# Designing a minibinder for fibroblast growth factor 1

The target is fibroblast growth factor 1: MAEGEITTFTALTEKFNLPPGNYKKPKLLYCSNGGHFLRILPDGTVDGTRDRSDQHIQLQLSAESVGEVYIKSTETGQYLAMDTDGLLYGSQTPNEECLFLERLEENHYNTYISKKHAEKNWFVGLKKNGSCKRGPRTHYGQKAILFLPLPVSSD

The starting binder is: SLSPKEDINIITNRVDIFLHLRAEGRASENARRRLRARIRAKIKRFKRLVSESKGWSAEKKRLENYIMFLENLLILLQ

In silico complex, binder last:
Amino acid sequence: MAEGEITTFTALTEKFNLPPGNYKKPKLLYCSNGGHFLRILPDGTVDGTRDRSDQHIQLQLSAESVGEVYIKSTETGQYLAMDTDGLLYGSQTPNEECLFLERLEENHYNTYISKKHAEKNWFVGLKKNGSCKRGPRTHYGQKAILFLPLPVSSD
Amino acid sequence: SLSPKEDINIITNRVDIFLHLRAEGRASENARRRLRARIRAKIKRFKRLVSESKGWSAEKKRLENYIMFLENLLILLQ
């Protein structure tokens, strides 16, 4: 029954000449503040870079439930996480610090709130210079917390 | 405001996510209702754009196809 719904959905996208769903496809998360792509480095440091060819900006978003996502580097397998001080880091294993509430905002942009710290409204954010913005310094309305999911291939 | 193509891509991705979660028994009724409401809002927007179009155009035909696609998605998400 549920598998039939996915097949029906796929057939509909084909019938109407639309791309299939990209749920499983890797994405880039482009931050509107400063124009950086979110990056999870092999040592677990999280920052941003403007280099679209960087190997550590290819991320797979996987849903735990609708609106709740893990964000994983396809290169290293690390999960984006936010610690108790609001610092973003890369975790080798998924844990409760790795869950983010994904919300659709205007103009395709999304925000990501740490689920573990949701009552504090701690967002994933990048400063204009590409360094991480700590959770306590984030709030809705900032450009720093707006990310546009883009396909890895630039077409 | 988003282009119609951008709206369709977002909705397609959200439906894809929802259906995979429903297949795993992890979709909520609230998520279904919100997604359906978003689709209905886009149908309304696209119908308005069609009614504002003058004459015949490829864009008008694309919008009409988008509307039919979205209506089928509402049926799928019952």

All structures and binding effects here are predictions, not measurements, and may be mistaken.

Trial 1. The binder receives N13S in helix 1 and F69L in helix 3. Asn13 hydrogen-bonds to the backbone of target Asn22, while Phe69 rests against target Leu12, Thr13, Phe16 and Leu18. Predicted binding is reduced, so the starting design remains the current lead. The variant cannot be placed reliably on the target. Leucine may cover this largely hydrophobic patch less well than a ring, but either change could be responsible.

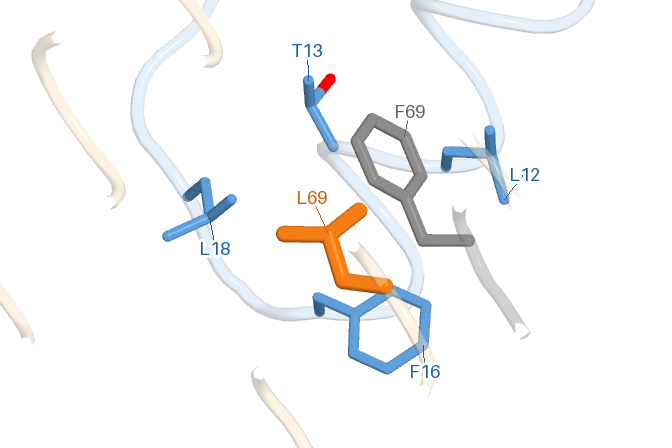
F69L beside target Leu12, Thr13, Phe16 and Leu18, with the old side chain gray, the new one orange and target residues blue. Only one of the repeated predictions is pictured each time, with dashes for its possible hydrogen bonds; the text follows the consensus of the predictions, so the two can differ.

Trial 2. N13V and R22M replace two polar residues in helix 1: Asn13, with its bond to target Asn22, and Arg22, which forms a salt bridge with target Glu5. The pair is computed to be unfavorable and is dropped. No dependable structure emerges, though neither new side chain can reproduce the old polar interaction, which is a plausible cost.

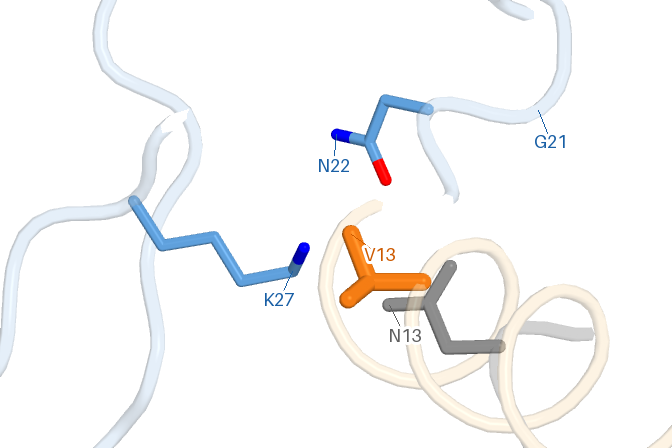
N13V with target Gly21, Asn22 and Lys27.

Trial 3. D7Q and T12I also fall in helix 1, where Asp7 grazes target His108 and Thr12 lies against target Phe9. Predicted binding is improved, and this variant becomes the current lead. Gln7 has no stable partner, but Ile12 keeps the Phe9 contact and reaches target Leu18 and Pro19. A larger, nonpolar side chain probably suits these greasy neighbors better than threonine does, although its effect cannot be separated from that of D7Q.

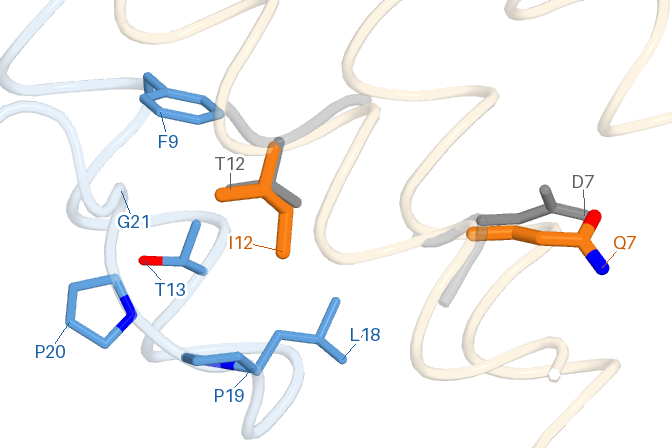
T12I and D7Q, with the old binder overlaid on the new pose and target Phe9, Thr13, Leu18 and Pro19 drawn.

Trial 4. E6D and H20N in helix 1 accompany F69R. In the current lead, Glu6 makes no lasting contact, His20 touches target Ile6 and Tyr23, and Phe69 covers the patch around target Phe16. The combination is computed to be strongly unfavorable and is discarded. Its bound position is uncertain. Putting a charge among hydrophobic residues is likely costly, and losing the histidine ring may add to the damage.

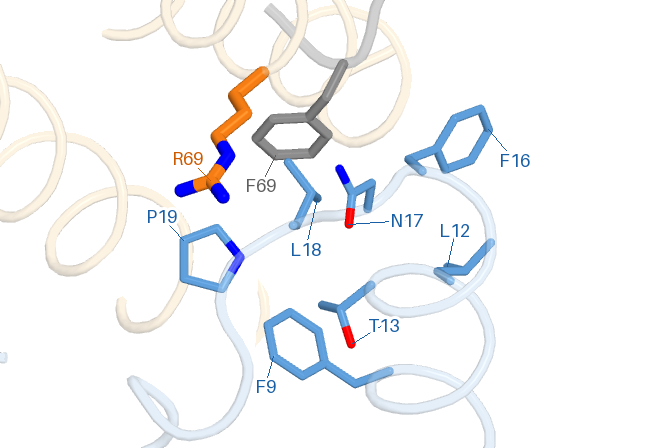
F69R among target Phe9, Leu12, Thr13, Phe16 and Leu18.

Trial 5. Helix 1 takes F18R and H20S. Binder Phe18 has no regular target partner, whereas His20 sits against target Ile6 and Tyr23. Predicted binding is greatly reduced, and the current lead stands. Without a trustworthy complex, explanations are tentative: serine may be too short to fill the histidine's place, and arginine at position 18 could disturb the binder's own fold.

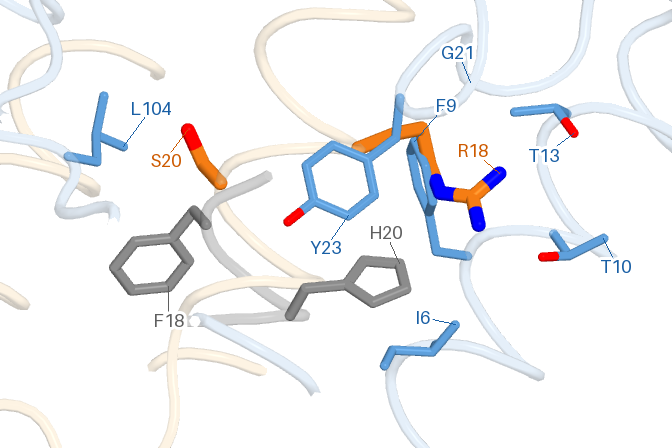
H20S and F18R, with the variant overlaid on the earlier pose and target Ile6, Phe9, Tyr23 and Leu104 drawn.

Trial 6. R26Y alters the loop after helix 1, where Arg26 currently holds no steady contact, and F69M replaces the ring beside target Phe16. Together they are computed to be unfavorable, and neither is kept. Tyr26 only brushes target Val66, and Met69 meets the same residues as phenylalanine. Elsewhere, binder Leu2 and Ile10 reach target Leu148, and binder Asn9 takes over target Pro19 from Ile12. These contacts do not clearly explain the decline; perhaps a flexible chain fits less snugly than a flat ring.

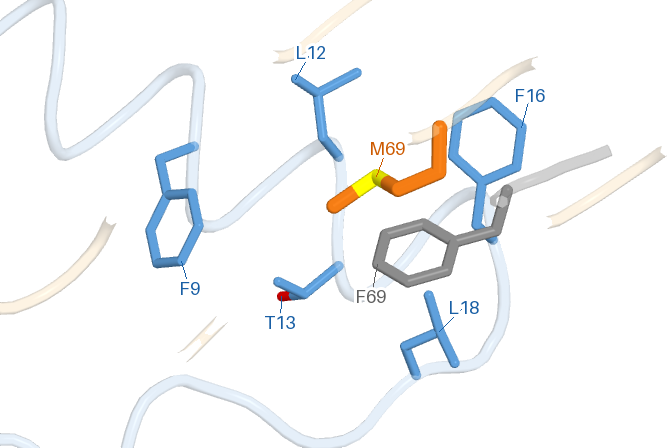
F69M with target Phe9, Leu12, Thr13, Phe16 and Leu18.

Trial 7. The changes are I17M, F18W and F69Y. In helix 1, Ile17 touches target Tyr23 and Phe18 has no steady partner; Phe69 occupies its usual patch. Predicted binding is essentially unchanged, so the current lead is retained. Met17 still meets Tyr23, Trp18 stays unengaged, and Tyr69 keeps the ring's contacts while hydrogen-bonding to target Thr13. Binder Ile12 trades target Phe9 and Pro19 for Thr13, and binder Leu76 loses target Glu5. Tyrosine seems tolerated at position 69, though gains and losses may be cancelling.

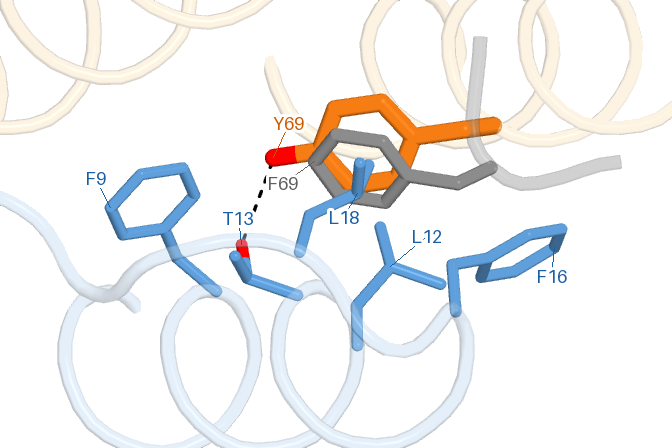
F69Y with target Phe9, Leu12, Thr13, Phe16 and Leu18.

Trial 8. L2P lies in the binder's N-terminal loop, where Leu2 has no stable contact, and N13Y replaces the residue bonded to the backbone of target Asn22. The pair is computed to be favorable and enters the current lead. Pro2 settles against target His108 and Tyr109. Tyr13 reaches target Lys27, Glu102 and Pro149, hydrogen-bonding to the glutamate. Binder Gln7 and Ile10 also gain target His108 and Leu148, respectively, and Arg38 in helix 2 bonds to the backbone of target Leu104. The rigid proline and long tyrosine may together secure this side of the interface.

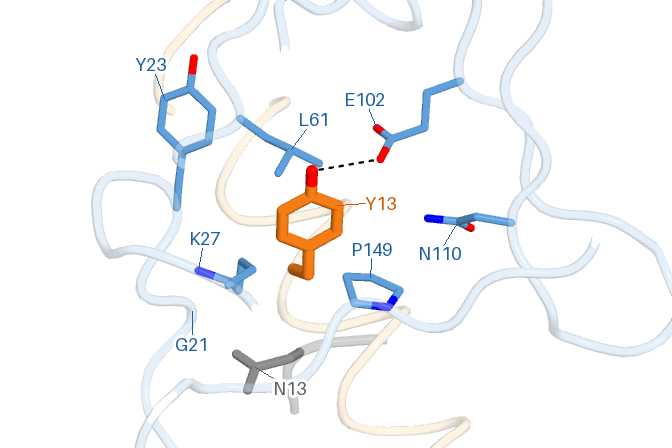
N13Y with target Tyr23, Lys27, Glu102 and Pro149.

Trial 9. I8W and R14E are both in helix 1. Ile8 contacts target Leu18, while Arg14 forms a salt bridge with target Glu102 and a hydrogen bond to its backbone. Predicted binding is sharply reduced, and both changes are dropped. The variant has no reliable placement. Repulsion between the glutamates is a likely cause, although the bulky tryptophan may also fit poorly.

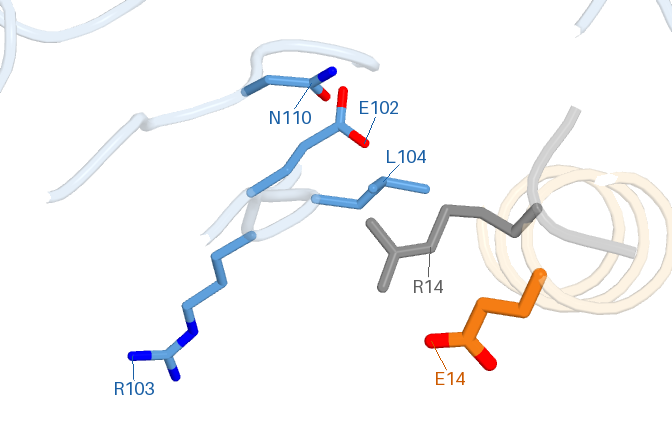
R14E with target Glu102, Arg103, Leu104 and Asn110.

Trial 10. P2V replaces the proline against target His108 and Tyr109, and F69I replaces the ring against target Leu12, Thr13, Phe16 and Leu18. This is computed to be highly unfavorable, leaving the current lead in place. Val2 keeps the proline's partners, but Ile69 no longer reaches Leu12. Binder Asn65 loses its bond to the backbone of target Phe16, while binder Ile12 gains target Thr13. A short, branched side chain at position 69 may be unable to span the patch, and losing proline's rigidity could contribute.

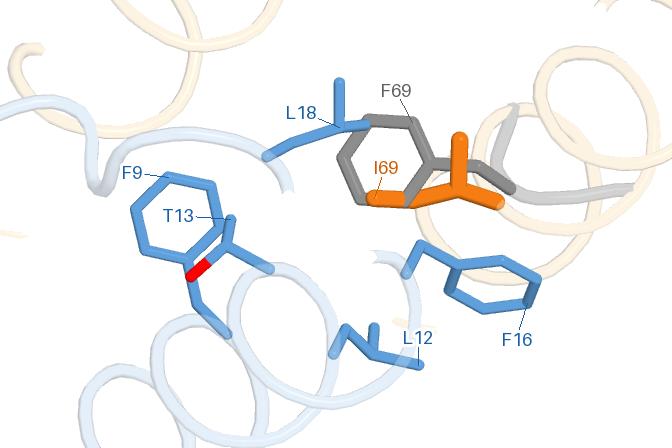
F69I with target Phe9, Leu12, Thr13, Phe16 and Leu18.

Trial 11. I10L and I12W alter helix 1, where Ile10 touches target Leu104 and Leu148, and Ile12 touches target Phe9 and Leu18. Predicted binding is greatly reduced, so neither is carried forward. Yet Leu10 adds target His108, Tyr109 and Pro149, and Trp12 spreads over target Phe9 and Pro19 through Asn22, bonding to the Pro19 backbone. Target Leu18, however, loses both binder position 12 and Tyr66. Tryptophan may be forcing the surfaces out of register; touching more residues need not mean fitting better.

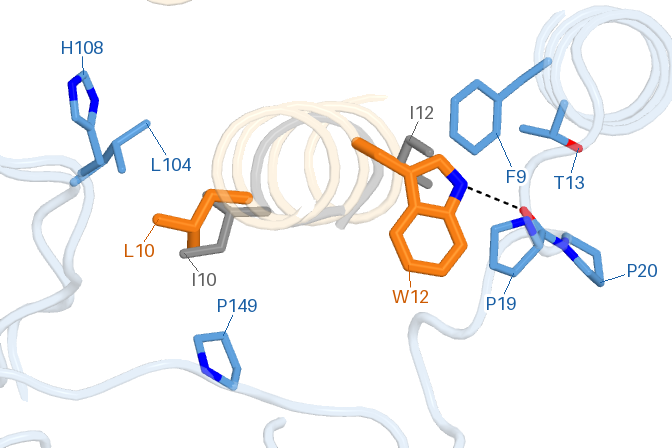
I12W and I10L with target Phe9, Pro19, Leu104, His108 and Pro149.

Trial 12. V50A shortens a helix 2 residue with no steady target contact, and M68A shortens a helix 3 residue lying against target Phe16. Predicted binding is improved, and both join the current lead. Ala50 remains unengaged and Ala68 still touches Phe16, so the contacts do not explain the gain. Alanine's preference for helices is one possibility.

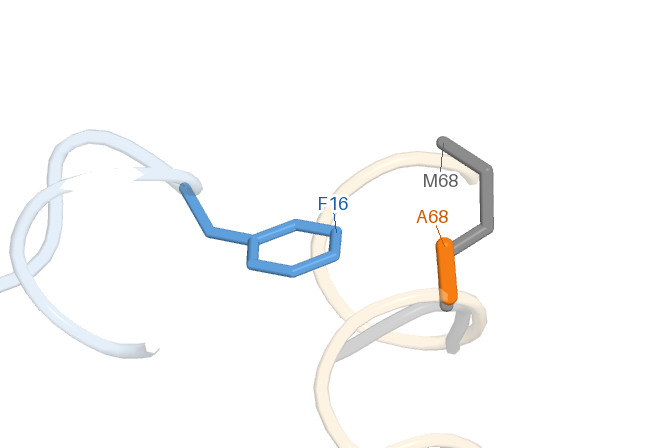
M68A beside target Phe16.

Trial 13. P2M, A27L and F69H come together. Pro2 rests on target His108 and Tyr109, loop residue Ala27 skims target Val66, and Phe69 covers the hydrophobic patch. The set is computed to be very unfavorable and is rejected. No convincing bound arrangement is found. Histidine is aromatic but smaller and more polar than phenylalanine, which may suit the patch poorly; the loop changes could also matter.

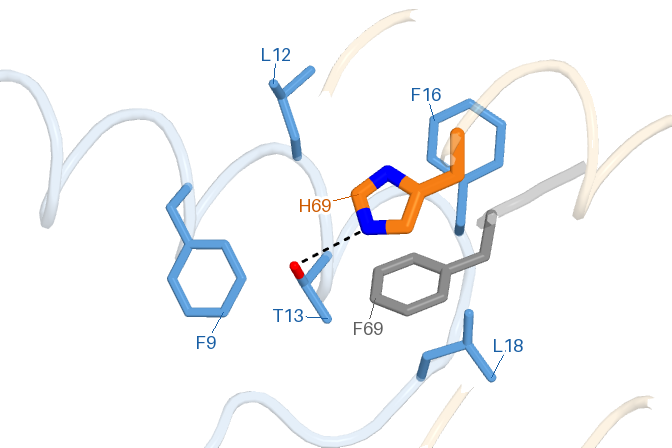
F69H with target Phe9, Leu12, Thr13, Phe16 and Leu18.

Trial 14. L19Y and L21F put rings into helix 1. Leu19 contacts target Glu5, Ile6 and Phe9, and Leu21 contacts target Ala63, Ser65 and Val66. Predicted binding is much reduced, and the current lead keeps its leucines. Tyr19 retains the old partners, but Phe21 loses its own and only grazes target Tyr23. Despite some new contacts elsewhere, binder Pro2 leaves target His108, Ile10 leaves target Leu104, and Tyr13 loses its bond to target Glu102. Such distant losses suggest that the added bulk shifts the whole helix.

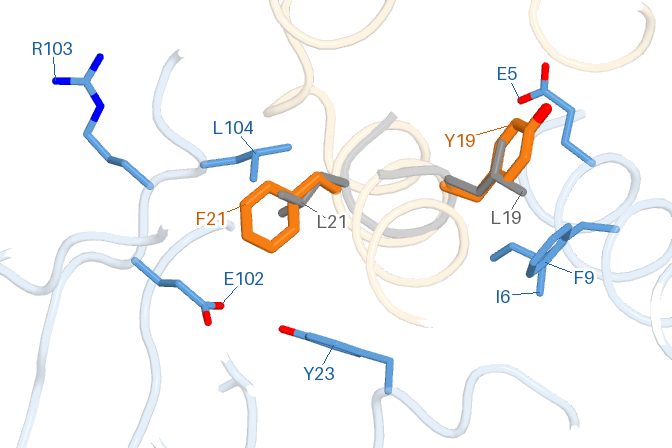
L21F and L19Y, with the old binder overlaid on the new pose and target Glu5, Ile6, Phe9 and Tyr23 drawn.

Trial 15. P2L is paired with Y13F. Pro2 touches target His108 and Tyr109, while Tyr13 lies among target Tyr23, Lys27, Glu102 and Pro149 and hydrogen-bonds to Glu102. The result is computed to be strongly unfavorable and is set aside. Leu2 has no lasting contact. Phe13 keeps Lys27 and Pro149 but exchanges its other partners for target Leu150 and Pro151. The tyrosine hydroxyl may help position the ring, though the released N-terminal loop is an equally plausible cause.

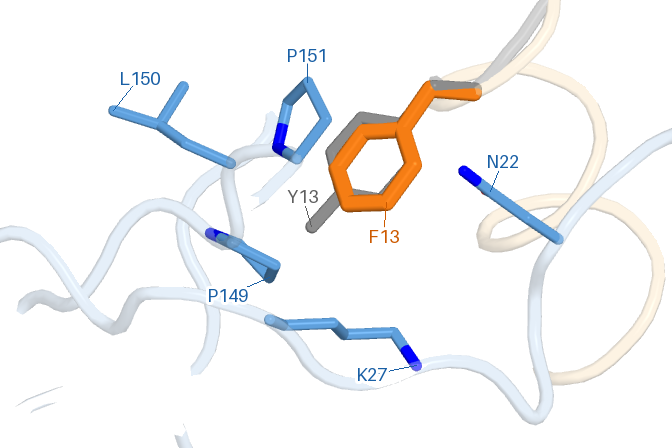
Y13F, with the old binder overlaid on the new pose and target Lys27, Pro149, Leu150 and Pro151 drawn.

Trial 16. E6I and I10Q in helix 1 accompany R26K in the following loop. Glu6 lightly touches target Leu148, Ile10 meets target Leu104 and Leu148, and Arg26 now bonds to the backbone of target Glu64. Predicted binding is improved, making this the current lead. Binder Ile6 lies against Leu148. Gln10 touches target Leu104 and Pro149 and hydrogen-bonds to target Asn110 and the His108 backbone. Lys26 only skims target Glu64 through Val66, and Tyr13 no longer rests against target Glu102. Isoleucine plausibly takes over the hydrophobic contact while glutamine satisfies nearby polar groups, but no change is tested alone.

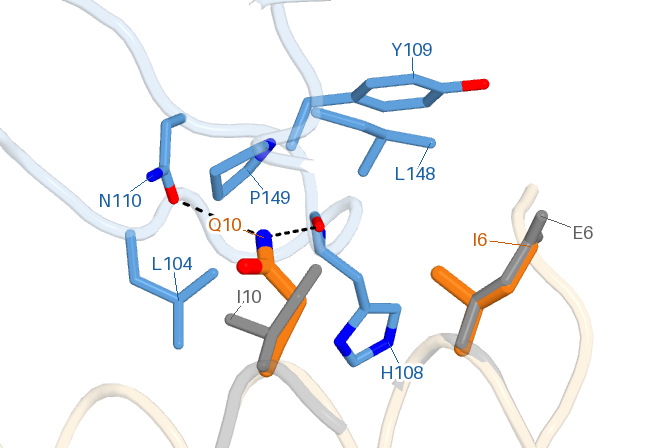
I10Q and E6I with target Leu104, His108, Asn110, Leu148 and Pro149.

The best design overall comes from trial 16 and carries L2P, E6I, D7Q, I10Q, T12I, N13Y, R26K, V50A and M68A. Its predicted binding is greatly improved over the start, and its interface is modelled with confidence.

Its sequence is: SPSPKIQINQIIYRVDIFLHLRAEGKASENARRRLRARIRAKIKRFKRLASESKGWSAEKKRLENYIAFLENLLILLQ

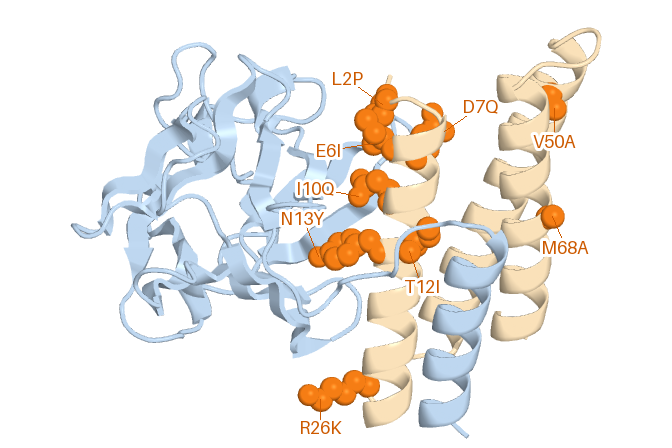
The whole final complex, with the target pale blue, the binder pale orange and side chains that differ from the start as orange spheres.

The predictions favor a binder that covers the target's hydrophobic surface around Phe9, Leu12, Phe16 and Leu18. Because changes come in groups, each positional preference is an inference. Binder position 69 appears to need a six-membered aromatic ring, with phenylalanine retained and tyrosine tolerated. Isoleucine suits positions 8 and 12, and alanine suffices at 68. Farther along helix 1, the favored designs keep His20 against target Ile6 and Tyr23, leucines at 19 and 21, and Arg22 opposite target Glu5.

Around target Glu102 to Asn110, Leu148 and Pro149, the predictions favor mixed chemistry from the binder: proline at 2, a hydrophobic side chain at 6, a hydrogen-bonding glutamine at 10, tyrosine at 13 and a positive charge at 14. They disfavor designs that reverse that charge, replace Pro2, shrink His20, put aliphatic residues, arginine or histidine at 69, or crowd rings into positions 8, 12, 19 and 21.